Client: The target is Gtf1, a glycosyltransferase from Arcobacteraceae, perhaps only one domain of it. Enzymes of this class transfer sugars onto other molecules. The binder is a 91-residue minibinder. The starting sequences are:
Target: MNNLSKKSLAIVCPTSNFGGMELDSIKLAKKLNNFSDIVFITKKDGFIDKNLHNYISKNDHITLECFEKNDILFFKAILDFKNIIKKYNIKNIIYFGTSKLQLLYCAILGTDINLILRHGTTRAKPKDSLFHKIIYSRVDIHIAISEHLLENVKKTFPFGKNTKSFLIYPSIEIKEYRKEKNQKLNILHVGRIVKGKGQLDAIKACEILIQNDIDFELFIVGGYEENFKKEFLEFYNKIEYKNKIKLIGFSDGVEKYFIKADIFLFPSYGEGFGNAFIESLSFGCKAIAYNNTTFIEFKRLGFNFEIVENRSVDKLKLSLLNIAKNSIEFDIDKNIKLIKNNFVETNEINKYLEILV
Starting binder: QTLEDLYRESGMSRAEFYRLYRLAQRLNEMIKARLRAVAIAAGYPDVNVDDFDDDDDPDAVGYDDLDDKDDSPEARKARYERRRGARYDYY

In silico complex, binder last:
Amino acid sequence: MNNLSKKSLAIVCPTSNFGGMELDSIKLAKKLNNFSDIVFITKKDGFIDKNLHNYISKNDHITLECFEKNDILFFKAILDFKNIIKKYNIKNIIYFGTSKLQLLYCAILGTDINLILRHGTTRAKPKDSLFHKIIYSRVDIHIAISEHLLENVKKTFPFGKNTKSFLIYPSIEIKEYRKEKNQKLNILHVGRIVKGKGQLDAIKACEILIQNDIDFELFIVGGYEENFKKEFLEFYNKIEYKNKIKLIGFSDGVEKYFIKADIFLFPSYGEGFGNAFIESLSFGCKAIAYNNTTFIEFKRLGFNFEIVENRSVDKLKLSLLNIAKNSIEFDIDKNIKLIKNNFVETNEINKYLEILV
Amino acid sequence: QTLEDLYRESGMSRAEFYRLYRLAQRLNEMIKARLRAVAIAAGYPDVNVDDFDDDDDPDAVGYDDLDDKDDSPEARKARYERRRGARYDYY
Repeated sequence: MNNLSKKSLAIVCPTSNFGGMELDSIKLAKKLNNFSDIVFITKKDGFIDKNLHNYISKNDHITLECFEKNDILFFKAILDFKNIIKKYNIKNIIYFGTSKLQLLYCAILGTDINLILRHGTTRAKPKDSLFHKIIYSRVDIHIAISEHLLENVKKTFPFGKNTKSFLIYPSIEIKEYRKEKNQKLNILHVGRIVKGKGQLDAIKACEILIQNDIDFELFIVGGYEENFKKEFLEFYNKIEYKNKIKLIGFSDGVEKYFIKADIFLFPSYGEGFGNAFIESLSFGCKAIAYNNTTFIEFKRLGFNFEIVENRSVDKLKLSLLNIAKNSIEFDIDKNIKLIKNNFVETNEINKYLEILV
Repeated sequence: QTLEDLYRESGMSRAEFYRLYRLAQRLNEMIKARLRAVAIAAGYPDVNVDDFDDDDDPDAVGYDDLDDKDDSPEARKARYERRRGARYDYY
């Protein structure tokens, strides 16, 4: 590991809400703060402004700064960014997502600041308008957290003449665990309750267990996306076996569910990386996923799990039944070794340090 | 707080300050025009884009939409509604 001099690095998470991107930005700050002093920049009165102190300690080299938005056509935010950059002599910015990026663009005009844009989601259409070409030509480095996402970024974002892009896998902490003994099959899904995470497909797949007189519980852990909640609950309330489906809601302590689970049933329609899926493997879960996005990449890396035809509930059912009957051998130790080899913190840290100026 | 107050606090020359302000206005109008175009295509021609949550991303797509080639007015409206006002939590 290279021991680089400490420098003021800005990590910008510009959103007001809480989700995977916001958590990832906090986690990255905690991974890097021993190697660079971190100025964390976020929207005033948003989730991170109100809650960052719950995620860091006083010994962490992380300073919170805020920008204000909504005054005078967002112009105050531009001045706030300029003032923070000057105050800390910022040379590197890791910017999470694309929201409000035009404000930062204005704030760094005429500077040689290294602007790194970190991507966690795909885009359907190219960003090829004049507005996008102006803004994204200023980006020095794009970072994607998986191979499929890196290819999506290359296809959808306009690159400036010297713009580069790199893959940096997020790291996963491997914890000691003892698998709990279960009297009935324990099945788990973890993720925000939204159509794209496939909770409906997971519930539907469990019908095959009823048909084969297999005793089970399915635990669904996650908060609702507001726009999907009604549809999900209407479906759930019609299921004859809903007493076997435990809706947990949001949990900030999901480790206990992974430790208890026999099967991680994760028919996601696509993931940027799929943190919950890798976490399940790190706790020794037998996992099922659809053949898409990051799961194809995980099979290429050698991970041992069941991958089935994308968005085929029938194939999902057959795979679930085969696991429930112990008809498939799993290599849990191989998965843990692959996580240690591919998603280790020091590799993630070193790759970020290599791109800082 | 007024624009003149922001100027005095900025430490910039007046020419530099107002040049930056006009660029910011132009970029904000460009993003508002795009937000309005997306809303119109989804069947909401009277949307007030000044009230948009700035956490909205009109270009974001969920993985449930990734291979959707249906470009009917109904499909556009459904995709728009799923993305506008979406909220995420930790799990």
What does the site look like?

Consultant: It has three parts. A greasy patch includes the target's F75, I78, L79, C106, L130 and F131, and the binder's second helix lies over it. Beside it is a basic stretch with K69, K100, R123 and K127, faced by the binder's acidic loop, D54 to D59. Beyond that, target loops around T122, Y269 and G270 receive binder Y63, while the binder's tail sits near G20 and V190. The structures are modelled, and whether a replacement strengthens, weakens or preserves binding is also judged by computation, not measurement.

Client: Start with the helices. What do L3F and L20A do together?

Consultant: Predicted binding is much weaker, so the starting design remains the incumbent. Before the change, L3 on the first helix touches target I72 and F75, and L20 on the second sits among F75, I78, K82 and C106. With both replaced, the model gives no dependable placement, so new contacts can't be read. Alanine may be too small to fill the greasy space L20 occupied, but L3F came with it and the blame can't be divided.

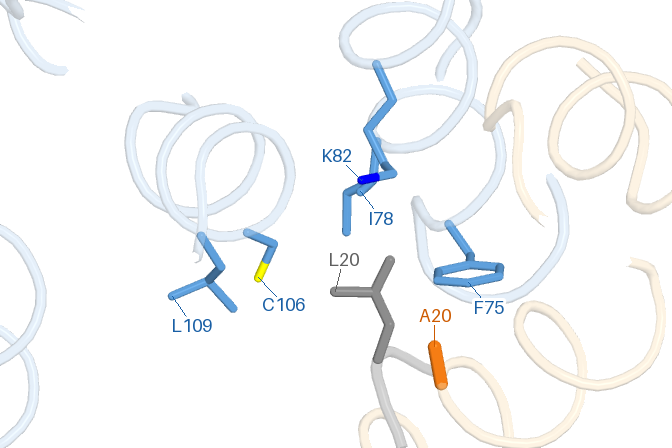
Close-up of L20A, with the old side chain gray, the new one orange and target residues F75, I78, K82, C106 and L109 blue. Only one of the repeated predictions is pictured each time, with dashes for its possible hydrogen bonds; the description keeps to bonds found in a majority of the models.

Client: Now the acidic loop: D54N with D59G?

Consultant: Predicted binding is essentially unchanged, and the incumbent stays. D54 forms salt bridges with target K69 and K100, and D59 forms one with K127. N54 has no charge to offer and only approaches S99; G59 has no side chain and makes no steady contact. Neighbors may compensate: the backbone of D53 now hydrogen-bonds to S99, and D55 gains hydrogen bonds to Q102 and to the backbone of K100.

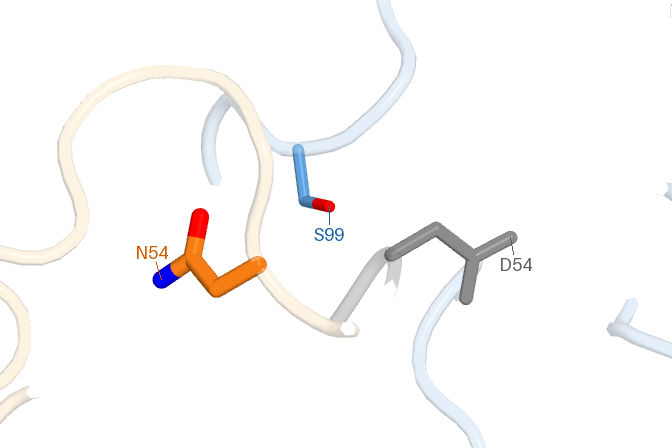
Close-up of D54N, with target residue S99.

Client: Next, I31Y and R34Y, both on the second helix?

Consultant: The predicted effect is positive, and both replacements carry forward into a new incumbent. The partners don't change: residue 31 still rests on target F131, and residue 34 on H132. What changes is the side chain, and a broad aromatic ring plausibly suits these two ring-bearing neighbors better than isoleucine or arginine does. The pair was tested together, so neither earns sole credit. Binder V61 also gains a backbone pairing with T122.

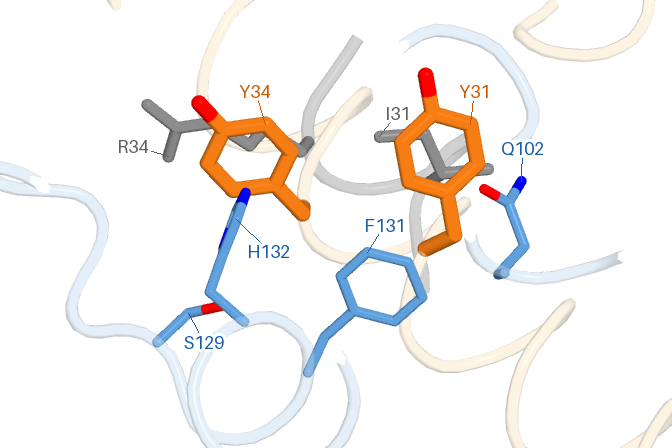
Close-up of I31Y and R34Y, with target residues Q102, S129, F131 and H132.

Client: With Y31 and Y34 in place, what about A60L and Y88T in the loops?

Consultant: Predicted binding holds level, so neither is adopted. A60 only skims target T121, T122 and R123, whereas L60 settles against T121. Y88 touches M21, G120 and T121 and pairs through its backbone with G20; T88 makes only glancing contacts around G19 and R192. The gain at 60 may offset the loss at 88, though the contacts can't prove it.

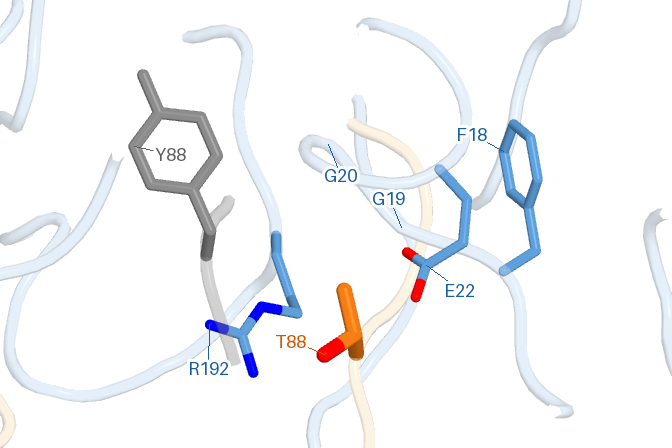
Close-up of Y88T, with target residues F18, G19, G20, E22 and R192.

Client: And Y88A, this time paired with D64T?

Consultant: No real difference is predicted, and the incumbent stands. A88 loses nearly everything Y88 touched and merely nears G19. T64 keeps D64's contact with target Y269 but trades G196 for K195. Elsewhere, binder D67 picks up a salt bridge with R311, which may help make up for what is lost.

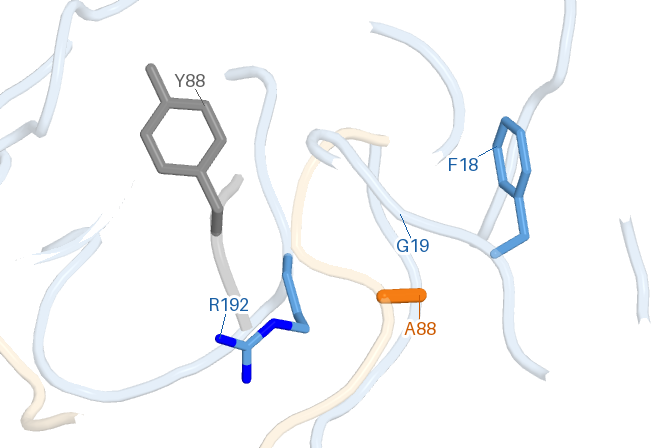
Close-up of Y88A, with target residues F18, G19 and R192.

Client: Back to position 20: L20I, together with Q1M?

Consultant: Predicted binding is unchanged, and the incumbent is kept. I20 still covers target F75 and K82 but gives up C106, which binder L23 now touches. At the binder's start, Q1 is only loosely placed, while M1 lies against K76. Isoleucine is about as large and greasy as leucine, which probably explains why the exchange is tolerated.

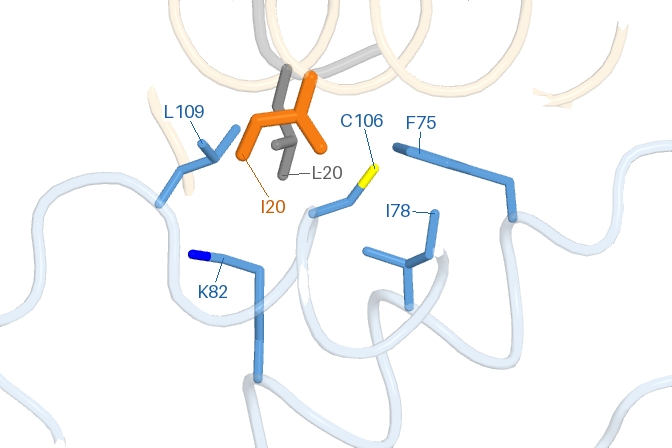
Close-up of L20I, with target residues F75, I78, K82, C106 and L109.

Client: F17M and M30I, two more on the second helix?

Consultant: Predicted binding is weaker, so both are dropped. M17 keeps F17's contact with target F75 and even adds L79, but it has no aromatic ring. I30 stays on L130 and F131 yet loses M30's contact with I134, perhaps because it is shorter. Either change could be responsible.

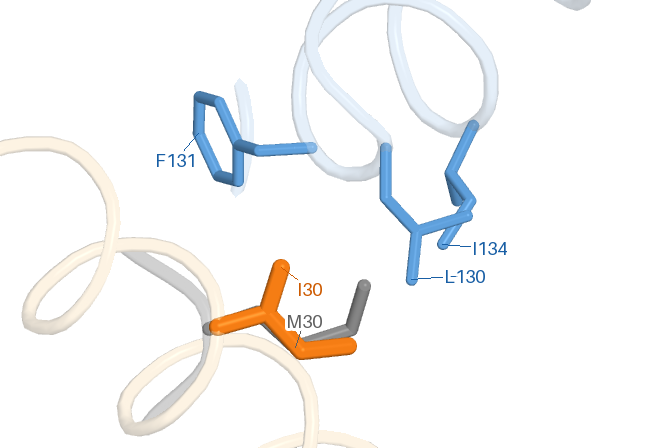
Close-up of M30I, with target residues L130, F131 and I134.

Client: M12L and Q25R?

Consultant: The prediction barely moves, and the incumbent remains. M12 and L12 both lie against target K82, one greasy side chain standing in for another. Q25 scarcely reaches F74, while R25 rests on L73. That extra contact brings no predicted gain.

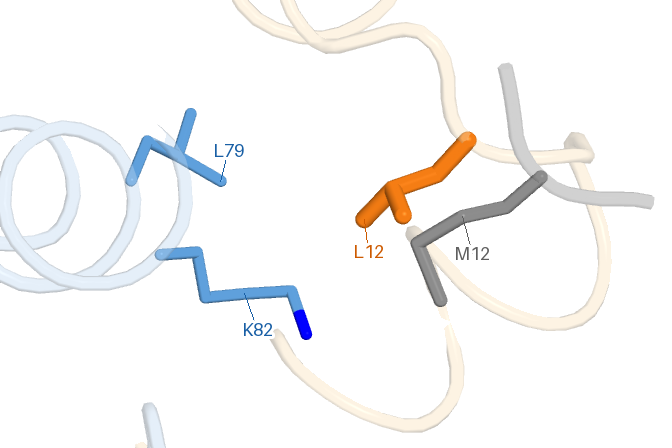
Close-up of M12L, with target residues L79 and K82.

Client: L6K on the first helix, with Y90L in the tail?

Consultant: Predicted binding is about the same; neither is carried forward. L6 touches target K76 and L79. K6 keeps L79 and adds a salt bridge with D71, as its positive charge allows. Y90 rests on G20 and hydrogen-bonds to D24, but L90, lacking a hydroxyl, loses both and only brushes E271. The new salt bridge may balance that loss.

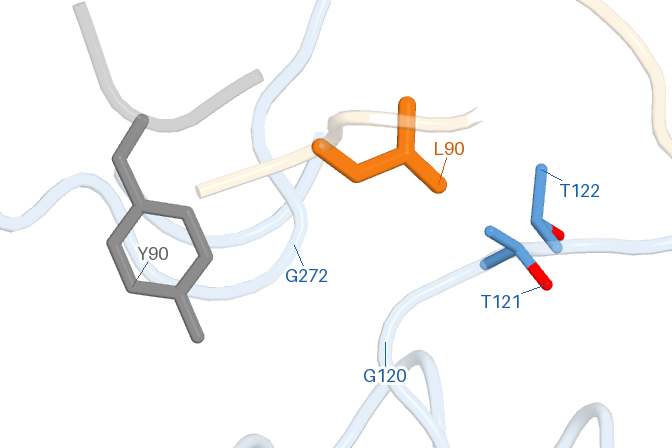
Close-up of Y90L, with target residues G120, T121, T122 and G272.

Client: L27Y, plus D59S?

Consultant: Predicted binding is reduced, and the incumbent holds. Y27 keeps L27's contact with target Y105 and exchanges I135 for C106 and I134. S59 replaces D59's salt bridge to K127 with a hydrogen bond. Losing that charge isn't an obvious culprit, since D59G appeared earlier in a design that held level. A bulkier, more polar residue at 27 may fit less well, but the contacts don't settle it.

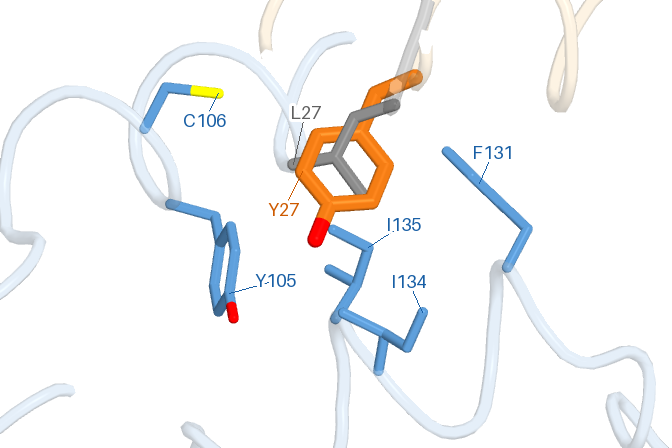
Close-up of L27Y, with target residues Y105, C106, F131, I134 and I135.

Client: L20N with D57S?

Consultant: The predicted effect is negative, so the incumbent is unchanged. N20 retains only target F75, losing K82 and C106; a polar side chain is a poor match for a greasy pocket. D57 hydrogen-bonds to T98 and forms a salt bridge with R123, while uncharged S57 hardly meets K127. Both losses are plausible causes, and this design can't separate them.

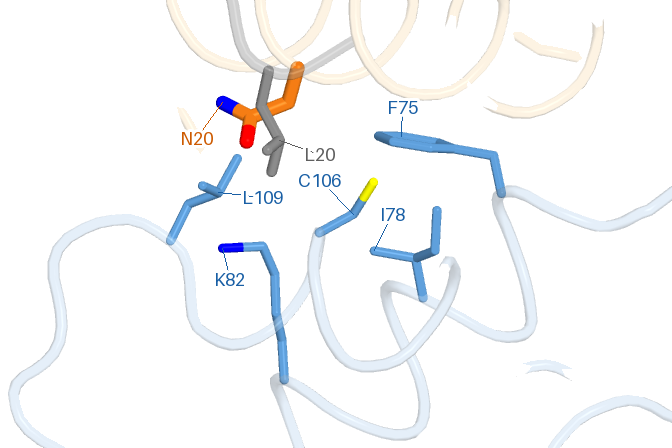
Close-up of L20N, with target residues F75, I78, K82, C106 and L109.

Client: D56L and D64E in the loop?

Consultant: Predicted binding is improved, and both join Y31 and Y34 in a new incumbent. The direct contacts hardly explain it: L56, like D56, only nears target S99, and E64 keeps D64's contacts with G196 and Y269. The visible gain is nearby, where binder L66 now reaches T122 and A124. Which replacement matters more is unknown.

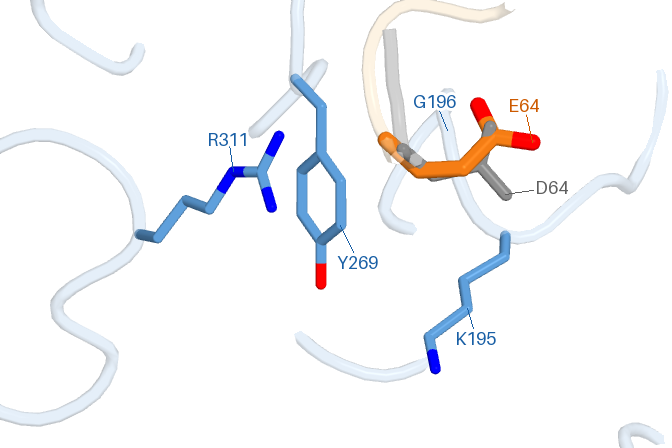
Close-up of D64E, with target residues K195, G196, Y269 and R311.

Client: From there, L56Y and Y91A?

Consultant: Predicted binding stays level, and the incumbent is retained. Y56 finds no steady partner, much as L56 had little. Y91 touches target V190 and V254 and hydrogen-bonds to E279; A91 loses all of that. V61 also loses its contacts with T122. New polar contacts from D54 and D55 may compensate.

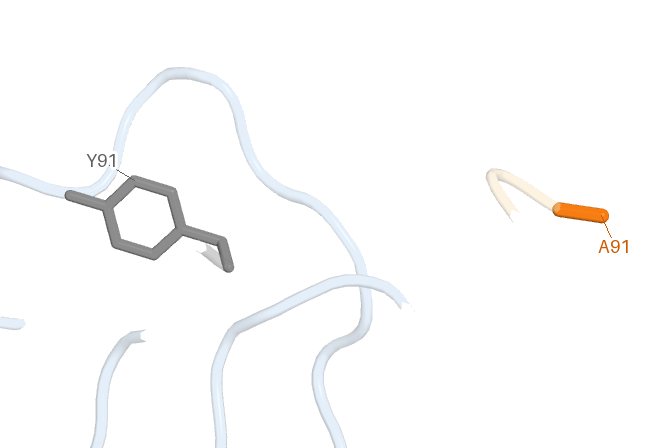
Close-up of Y91A, with no target residue near enough to be drawn.

Client: Y21V and Y34A?

Consultant: Predicted binding is far weaker, and the incumbent survives. V21 still touches target F75, but without a ring. A34 only grazes H132, where Y34 had rested firmly. Losing aromatic surface at both places may be the cause, though the two effects can't be told apart.

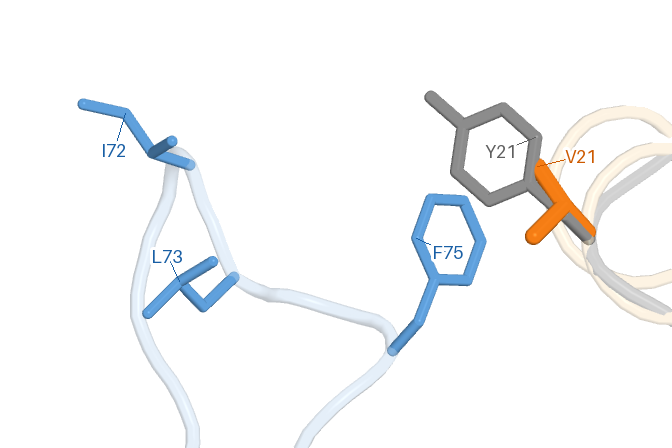
Close-up of Y21V, with target residues I72, L73 and F75.

Client: Which design is best overall, then?

Consultant: The one carrying I31Y, R34Y, D56L and D64E. Its predicted binding is far stronger than the starting design's, though whether it really binds is unknown.
Final binder: QTLEDLYRESGMSRAEFYRLYRLAQRLNEMYKAYLRAVAIAAGYPDVNVDDFDDDLDPDAVGYEDLDDKDDSPEARKARYERRRGARYDYY

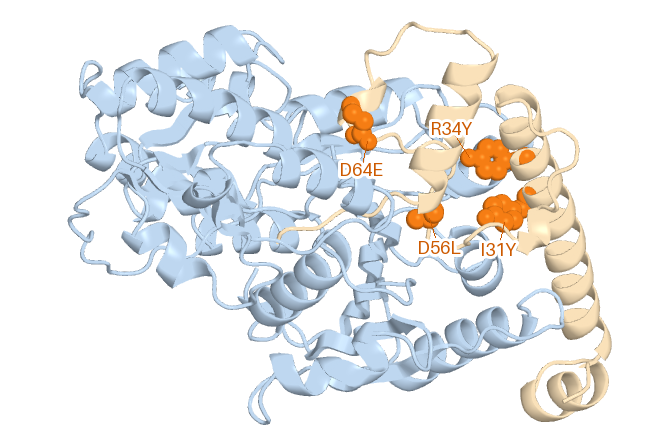
The whole final complex, with the target pale blue, the binder pale orange and the side chains that differ from the start as orange spheres.

Client: What does this target want from a binder?

Consultant: The predictions favor a greasy, well-filled second helix. At position 20, leucine or isoleucine serves; alanine and asparagine both appear in weaker designs, each with a partner change. F17, L27 and M30 look worth keeping, though none was tested alone. Tyrosines at 31 and 34 suit target F131 and H132, and removing Y34 alongside Y21 costs a great deal.

Opposite the lysines and R123, the predictions favor an acidic loop, but not every charge is essential: D54N with D59G is tolerated, while D57S and D59S each occur in a weaker design. Position 64 accepts threonine, and glutamate there came with a gain shared with D56L. In the tail, Y88, Y90 and Y91 make contacts, yet designs replacing each of them hold level. Above all, avoid small or polar side chains in the greasy pocket around F75 and C106.